Minibinder variants against a MarR family regulator

The target was a MarR family winged helix-turn-helix transcriptional regulator.

Target sequence: MADKSHELAKSGPVTPPELRADTGYLLTRLGGESRRRWARMLAEHGMTPHHYGALITLENVKVTHQQHLAELIGVDPRNAVSVVDLLERRGLIERTRDPADRRRHAIRLTAEGHATFETLRHAGEAIEREMFDGLTGDERTALHALLQRLFEVTVDR

Starting binder sequence: METPEEERFLEEVEGYFDELMDRLAAGDRDPEKAKEIIRRLRNLLKAAKTPREERHASYYLSEAIKEARKYGLI

In silico complex, binder last:
């Protein structure tokens, strides 16, 4: 006997053939799968994708203050406080004051922060490889180039 | 590491977020449905029993709000 209240909670792949022909729909569904796998892996490490976003940003960008970090990772400043606090409590980042301007705080990865970032990055590569297992290396390279072009036109500006 | 209870909680959070994104991808712009999904995510956050559950629900709630605002639904 089917329970009608469970029908709408399923997010499973009940996809009409017409939607599978829609590239945009496929991108949305594949993006959701990627997000889910990343979020689950990060949860096993006591983190969220916002925390990982902070680590990757700090690995690649000089960050002068917490609000700057919030802007770079695309989170509300209030959420950035929570993100920074957790990373700091875990010893993955450190804050230092600029001796010339006491209102400025540099945020940077510690040695443990860098090591943790590398561990997470490597785990993320495994997720990506598994998701794209049906493509050749050349096909993955071509896909990346196409997505990068689209991203620059539609999202980045 | 993970327990069956935590796993089910994480899946439920993900399910509501996926529903929102599927609707948006299909062109659904119903503000009442978006608000309903966000309400369910808030309830899950309030019901979280472990730090992992809390962080997961908080992350997805934040992202759901961001997406709904992008389309003017809240």
């Amino acid at each position: 006997m089917a329970d009608k209240s469970h029908e709408l909670a399923k997010s499973g792949p009940v996809t009409p053939p017409e939607l599978r022909a829609d590239t945009g729909y496929l991108l949305t569904r594949l993006g959701g799968e990627s997000r889910r796998r990343w979020a689950r892996m990060l949860a096993e490490h006591g983190m969220t994708p916002h925390h990982y976003g902070a680590l990757i940003t700090l690995e690649n960008v000089k960050v002068t203050h917490q609000q700057h970090l919030a802007e770079l990772i695309g989170v509300d400043p209030r959420n950035a406080v929570s993100v920074v606090d957790l990373l700091e409590r875990r010893g993955l980042i450190e804050r230092t004051r600029d001796p010339a301007d006491r209102r400025r705080h540099a945020i940077r990865l510690t040695a443990e922060g860098h090591a943790t970032f590398e561990t997470l990055r490597h785990a993320g590569e495994a997720i990506e490889r598994e998701m794209f297992d049906g493509l050749t290396g050349d096909e993955r390279t071509a896909l990346h180039a196409l997505l990068q072009r689209l991203f620059e036109v539609t999202v980045d500006r | 590491m993970e327990t069956p209870e935590e796993e089910r909680f994480l899946e439920e959070v993900e399910g509501y977020f996926d529903e929102l994104m599927d609707r948006l991808a299909a062109g659904d712009r119903d503000p009442e449905k978006a608000k309903e999904i966000i309400r369910r995510l808030r309830n899950l956050l309030k019901a979280a029993k472990t730090p992992r559950e809390e962080r997961h629900a908080s992350y997805y709630l934040s992202e759901a709000i961001k997406e709904a605002r992008k389309y003017g639904l809240i």

All structures and binding outcomes described here are computational predictions, and none has been measured.

Variant 1. H56E replaced a histidine in the binder's helix 3 that rested against target A39. The variant underperformed the starting design in silico by a wide margin and was dropped. The model could not place it reliably on the target. A likely reason is that glutamate put a negative charge against a nonpolar methyl group, where it would shed water without gaining a partner.

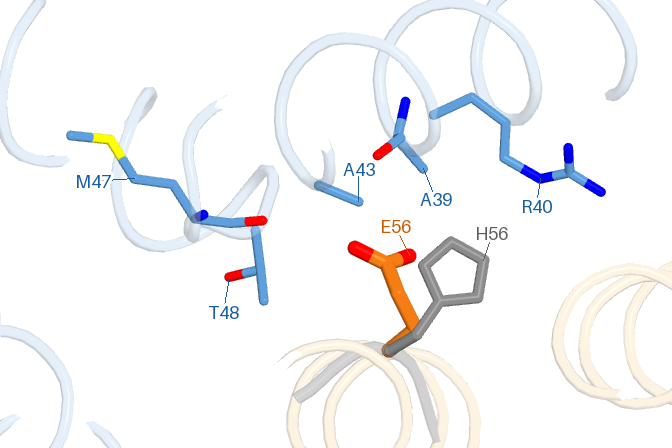
H56E overlaid on the earlier design's pose, with the old side chain in gray, the new one in orange and target A39, R40, A43, M47 and T48 in blue. Here and below, any dashes link polar atoms that lie close in one sampled model; only those that persist from model to model count as bonds in the text.

Variant 2. S62F changed a helix 3 serine that hydrogen-bonded to target N79. By the model, this variant was far less likely to bind, so the starting design stayed. No dependable binding arrangement emerged. Phenylalanine cannot make the serine's hydrogen bond, and its rigid, nonpolar ring probably fitted poorly in this polar part of the site.

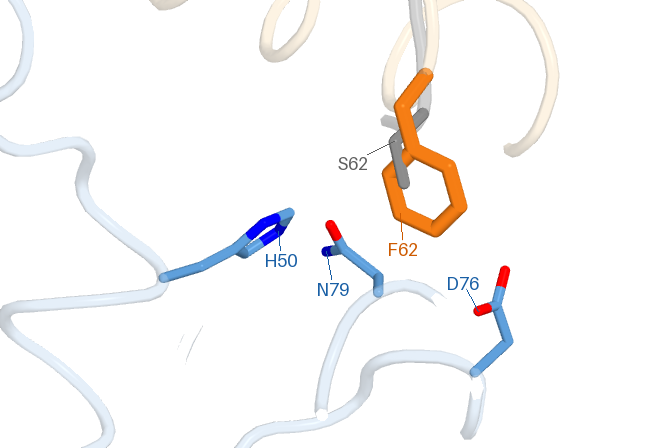
S62F with target H50, D76 and N79.

Variant 3. L10I+K70D altered a helix 1 leucine that lay against target R40 and a helix 3 lysine with no lasting target contact. Predicted binding was essentially unchanged, and neither mutation was kept. Binder I10 only grazed target R40, D70 found no steady partner, and binder R55 lost its contact with target L86. The leucine's packing therefore seemed to contribute little.

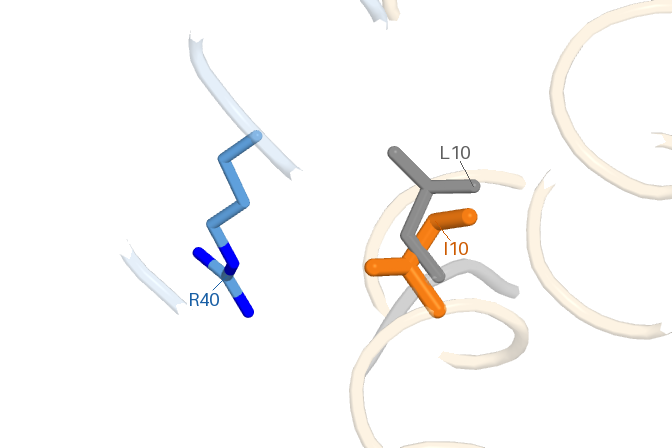
L10I beside target R40.

Variant 4. E7R+E11K reversed two charges on helix 1, where E7 formed a salt bridge with target R40 and E11 brushed the same arginine. The variant was predicted to bind much more weakly and was discarded. It had no well-defined position on the target. Two positive side chains near the arginine probably turned attraction into repulsion, although their separate effects were not tested.

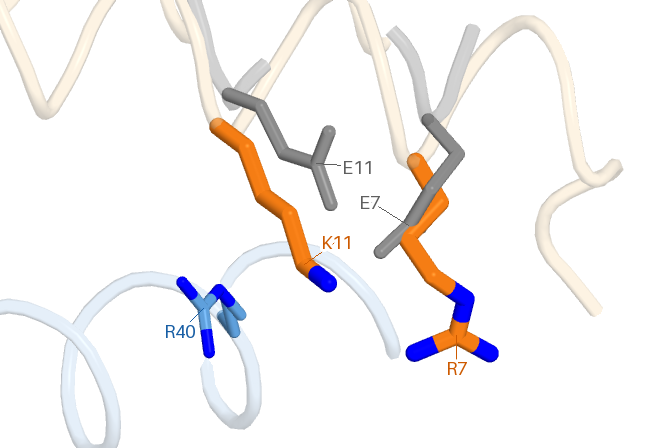
E7R+E11K with target R40.

Variant 5. R52K exchanged a helix 3 arginine that packed against target A43 and hydrogen-bonded to its backbone. This variant outperformed the starting design in silico and became the best design so far. The lysine kept the packing and traded the backbone bond for a salt bridge with target E44. Pairing the positive charge with an acidic side chain plausibly accounted for the gain.

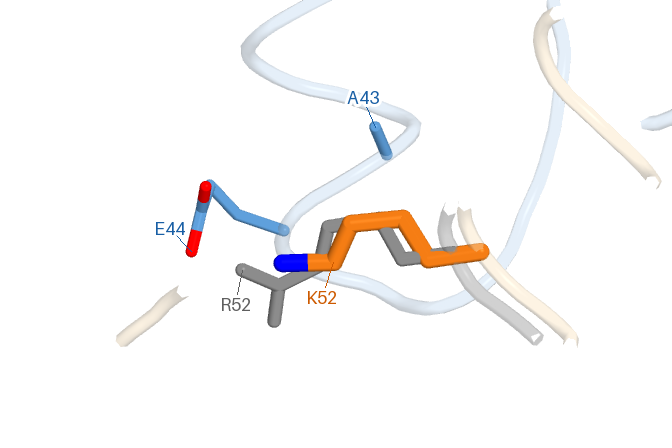
R52K with target A43 and E44.

Variant 6. Y59Q replaced a helix 3 tyrosine that hydrogen-bonded to target R35 and lay against target T48, P49 and H50. The model rated the variant far less likely to bind than the best design so far, and the tyrosine stayed. No convincing complex was predicted. Glutamine can form hydrogen bonds, but it probably could not replace the broad surface of the aromatic ring.

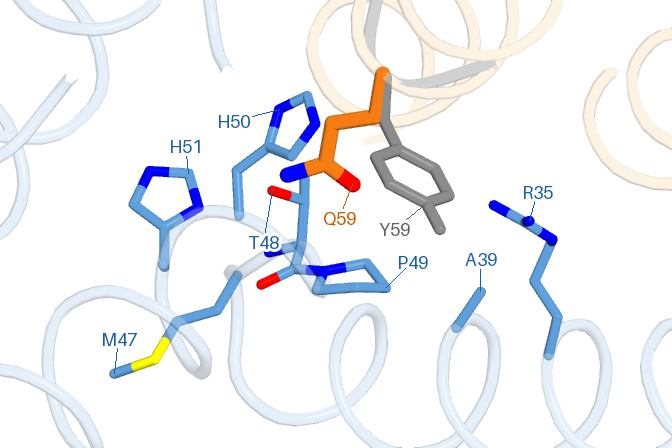
Y59Q overlaid on the earlier design's pose, among target residues including R35, T48, P49 and H50.

Variant 7. P51E+R55A changed two helix 3 residues. P51 had no regular partner, while R55 packed against target G46 and T48, hydrogen-bonded to that glycine's backbone and sat close to target R90. The pair was predicted to bind more tightly and was carried forward. Binder E51 formed a salt bridge with target R90 and touched target G46, and A55 settled against target A43 and G46. Binder K52, H56 and Y59 gained packing with target E44, R40 and A39, respectively, while binder D22 lost its salt bridge to target R29 and binder A25 left target T28. Replacing repulsion with attraction near target R90 is a plausible explanation, but neither mutation was tested alone.

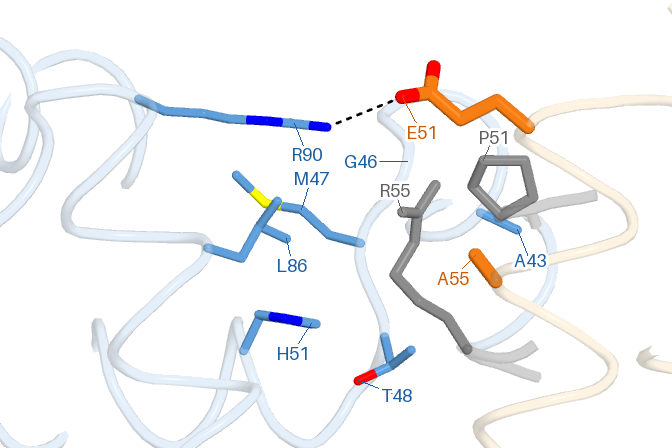
P51E+R55A with target residues including A43, G46, T48 and R90.

Variant 8. E2F+A25F replaced a glutamate in the binder's N-terminal loop, then salt-bridged to target R40, and a helix 1 alanine that no longer held a target contact. By the model, the variant was more likely to bind, and it became the best design so far. Binder F2 lay across target R40, A43 and E44, and binder F25 covered target G24, Y25 and T28. Binder A55 also reached target M47, although K52 lost its salt bridge and E51 its contact with target G46. The rings probably helped by burying more surface, in unknown shares.

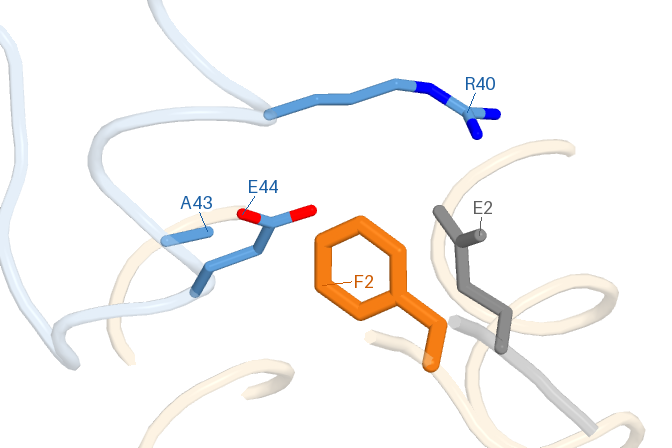
E2F with target R40, A43 and E44.

Variant 9. E51T+H56W changed the binder glutamate that paired with target R90 and the histidine that now rested on target A39 and R40. Predicted binding was much weaker, and both mutations were rejected. The model found no reliable way to dock the variant. Threonine cannot form the salt bridge, and tryptophan may have been too bulky to sit against the target helix. Either or both could have been responsible.

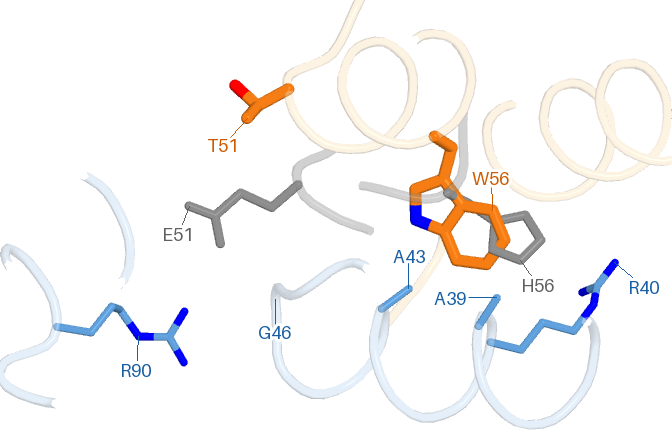
E51T+H56W with target A39, R40, A43, G46 and R90.

Variant 10. Y59L+Y60Q replaced neighboring binder tyrosines. Both packed against target R35 and A39, and Y59 also hydrogen-bonded to that arginine and covered target T48, P49 and H50. The variant heavily underperformed in silico and was set aside. Its placement was too uncertain to assign contacts. The result echoed Y59Q and suggested a need for aromatic packing here, though it did not isolate either tyrosine.

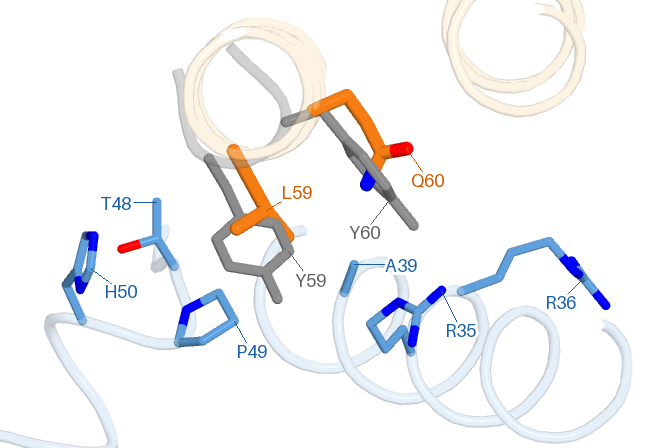
Y59L+Y60Q with target R35, R36, A39, T48, P49 and H50.

Variant 11. A26V+Y60D altered a helix 1 alanine without a stable target contact and the tyrosine lying against target R35 and A39. The model judged this variant less likely to bind, so it was not kept. Binder V26 remained unengaged. Binder D60 formed a salt bridge with target R35, but that arginine lost its hydrogen bond to binder Y59 and its salt bridge to binder E63. The new charge pair apparently did not make up for the missing ring and the disrupted bonds, although a contribution from A26V could not be excluded.

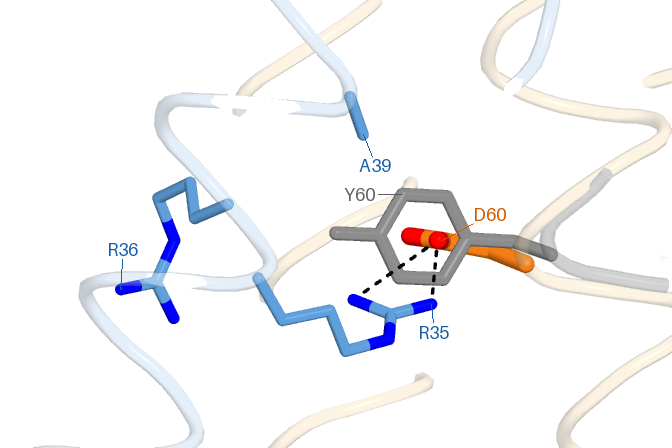
Y60D with target R35, R36 and A39.

Variant 12. E63N changed a helix 3 glutamate that made a salt bridge with target R35 and a hydrogen bond with target H50. It was predicted to bind more weakly, and the glutamate was retained. The asparagine made neither bond and only skimmed the arginine, which also lost its hydrogen bond to binder Y59. Glutamate's charge and reach probably helped organize this group of contacts.

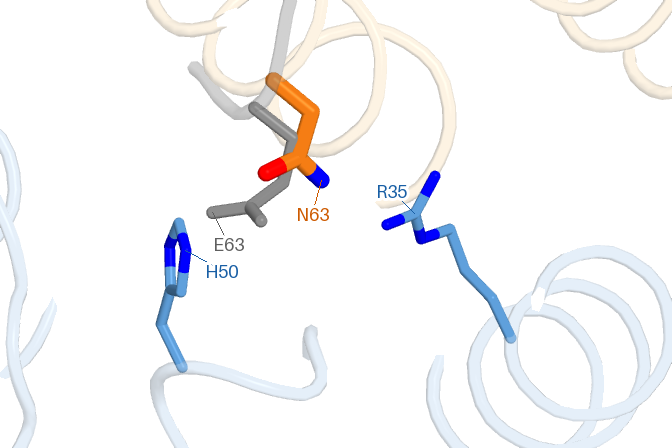
E63N with target R35 and H50.

Variant 13. H56Q substituted the binder histidine that packed against target A39 and R40. This variant underperformed the best design so far in silico and was dropped. The glutamine still lay against target A39 but touched A43 in place of R40. A flexible, polar amide may have suited this patch less well, but the contacts alone did not explain the decline.

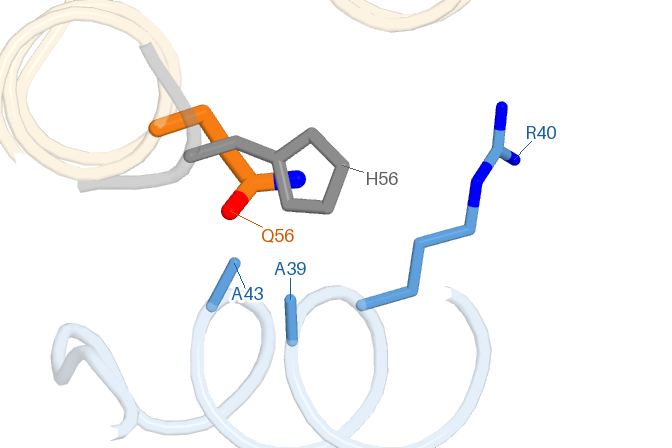
H56Q with target A39, R40 and A43.

Variant 14. F17Y+S62Q modified a helix 1 phenylalanine resting on target R35 and the serine bonded to target N79. The variant was about as likely to bind, by the model, and was not adopted. Binder Y17 kept the ring's contact, and Q62 packed against and hydrogen-bonded to both target H50 and N79, while binder F25 lost touch with target T28. The added bonds thus brought no net benefit. Compared with S62F, the result suggested that position 62 could take a larger side chain if it was polar and flexible.

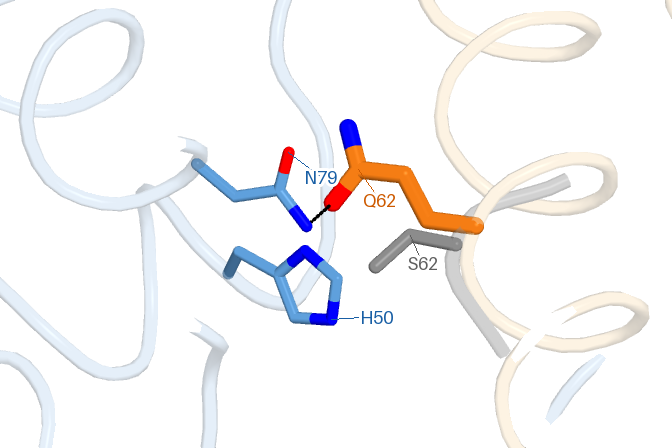
S62Q with target H50 and N79.

Variant 15. K66R replaced a helix 3 lysine that by then made only glancing contact with target G74. Performance in silico was level with the best design so far, which stayed in place. The new arginine lay near the like charge of target R35. It gained no favorable contact, and any repulsion was apparently too mild to matter.

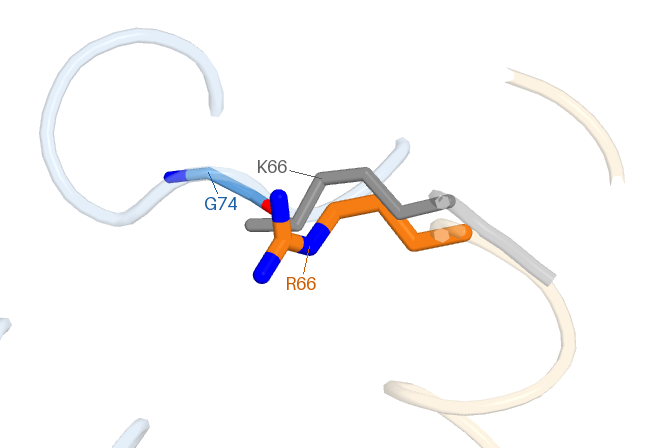
K66R with target G74.

Variant 16. M1G+H56V changed the binder's first residue, which lightly touched target E44, and the histidine on target A39 and R40. Predicted binding hardly changed, and the mutations were not carried forward. Binder G1 still brushed target E44, and V56 made faint contact with target A39 and A43. Binder F2 lost its packing with target A43, as did A55 with target G46 and M47. A small nonpolar residue at position 56 may have avoided the costs of charge, polarity or bulk, though an offsetting effect of M1G remained possible.

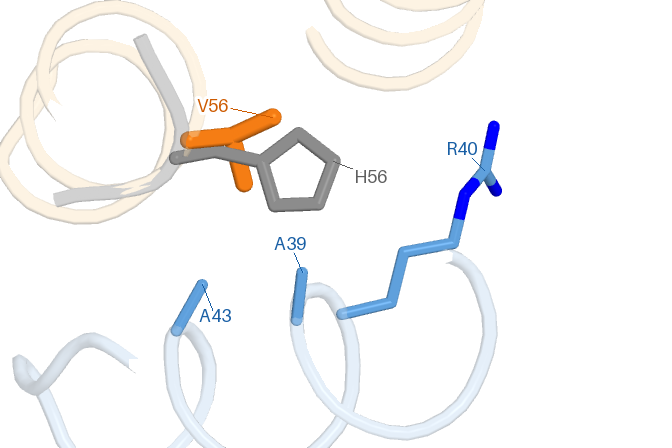
H56V with target A39, R40 and A43.

The best design overall was variant 8, which carried E2F+A25F+P51E+R52K+R55A. It far outperformed the starting design in silico, and its interface was predicted with confidence.

Final binder sequence: MFTPEEERFLEEVEGYFDELMDRLFAGDRDPEKAKEIIRRLRNLLKAAKTEKEEAHASYYLSEAIKEARKYGLI

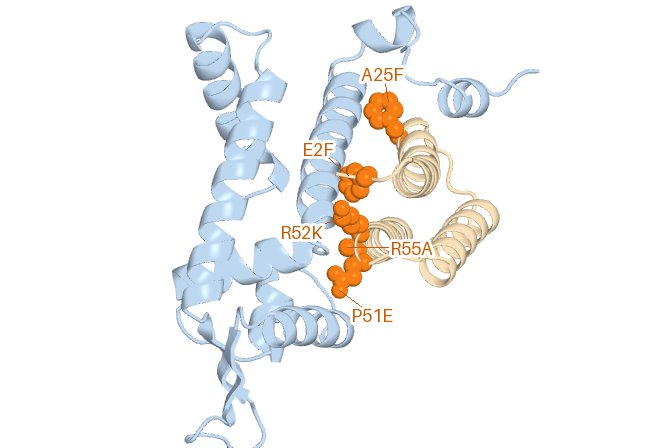
The whole final complex, with the target in pale blue, the binder in pale orange and the side chains that differ from the start as orange spheres.

For this target, the predictions favored an interface built around binder helix 3. Tyrosines at positions 59 and 60 lay over target R35 and A39, with Y59 extending to target T48, P49 and H50, and a glutamate at 63 linked target R35 and H50. Near target G46 and R90, the model preferred glutamate at binder position 51 together with alanine at 55, and near target A43 and E44 it preferred lysine to arginine at 52. Binder position 56 suited histidine and appeared to tolerate valine, while 62 suited a polar hydrogen-bonding residue such as serine or glutamine. The favored design also kept binder E7 and E14 paired with target R40, an aromatic ring at 17, and phenylalanines at 2 and 25, which were tested only together. The substitutions tried at binder positions 1, 10, 66 and 70 came with little change.

The predictions argued against positive charges facing target R40 or R90, loss of either central tyrosine, a shorter neutral residue at binder position 63 and phenylalanine at 62. At binder position 56 they disfavored glutamate, glutamine and possibly tryptophan.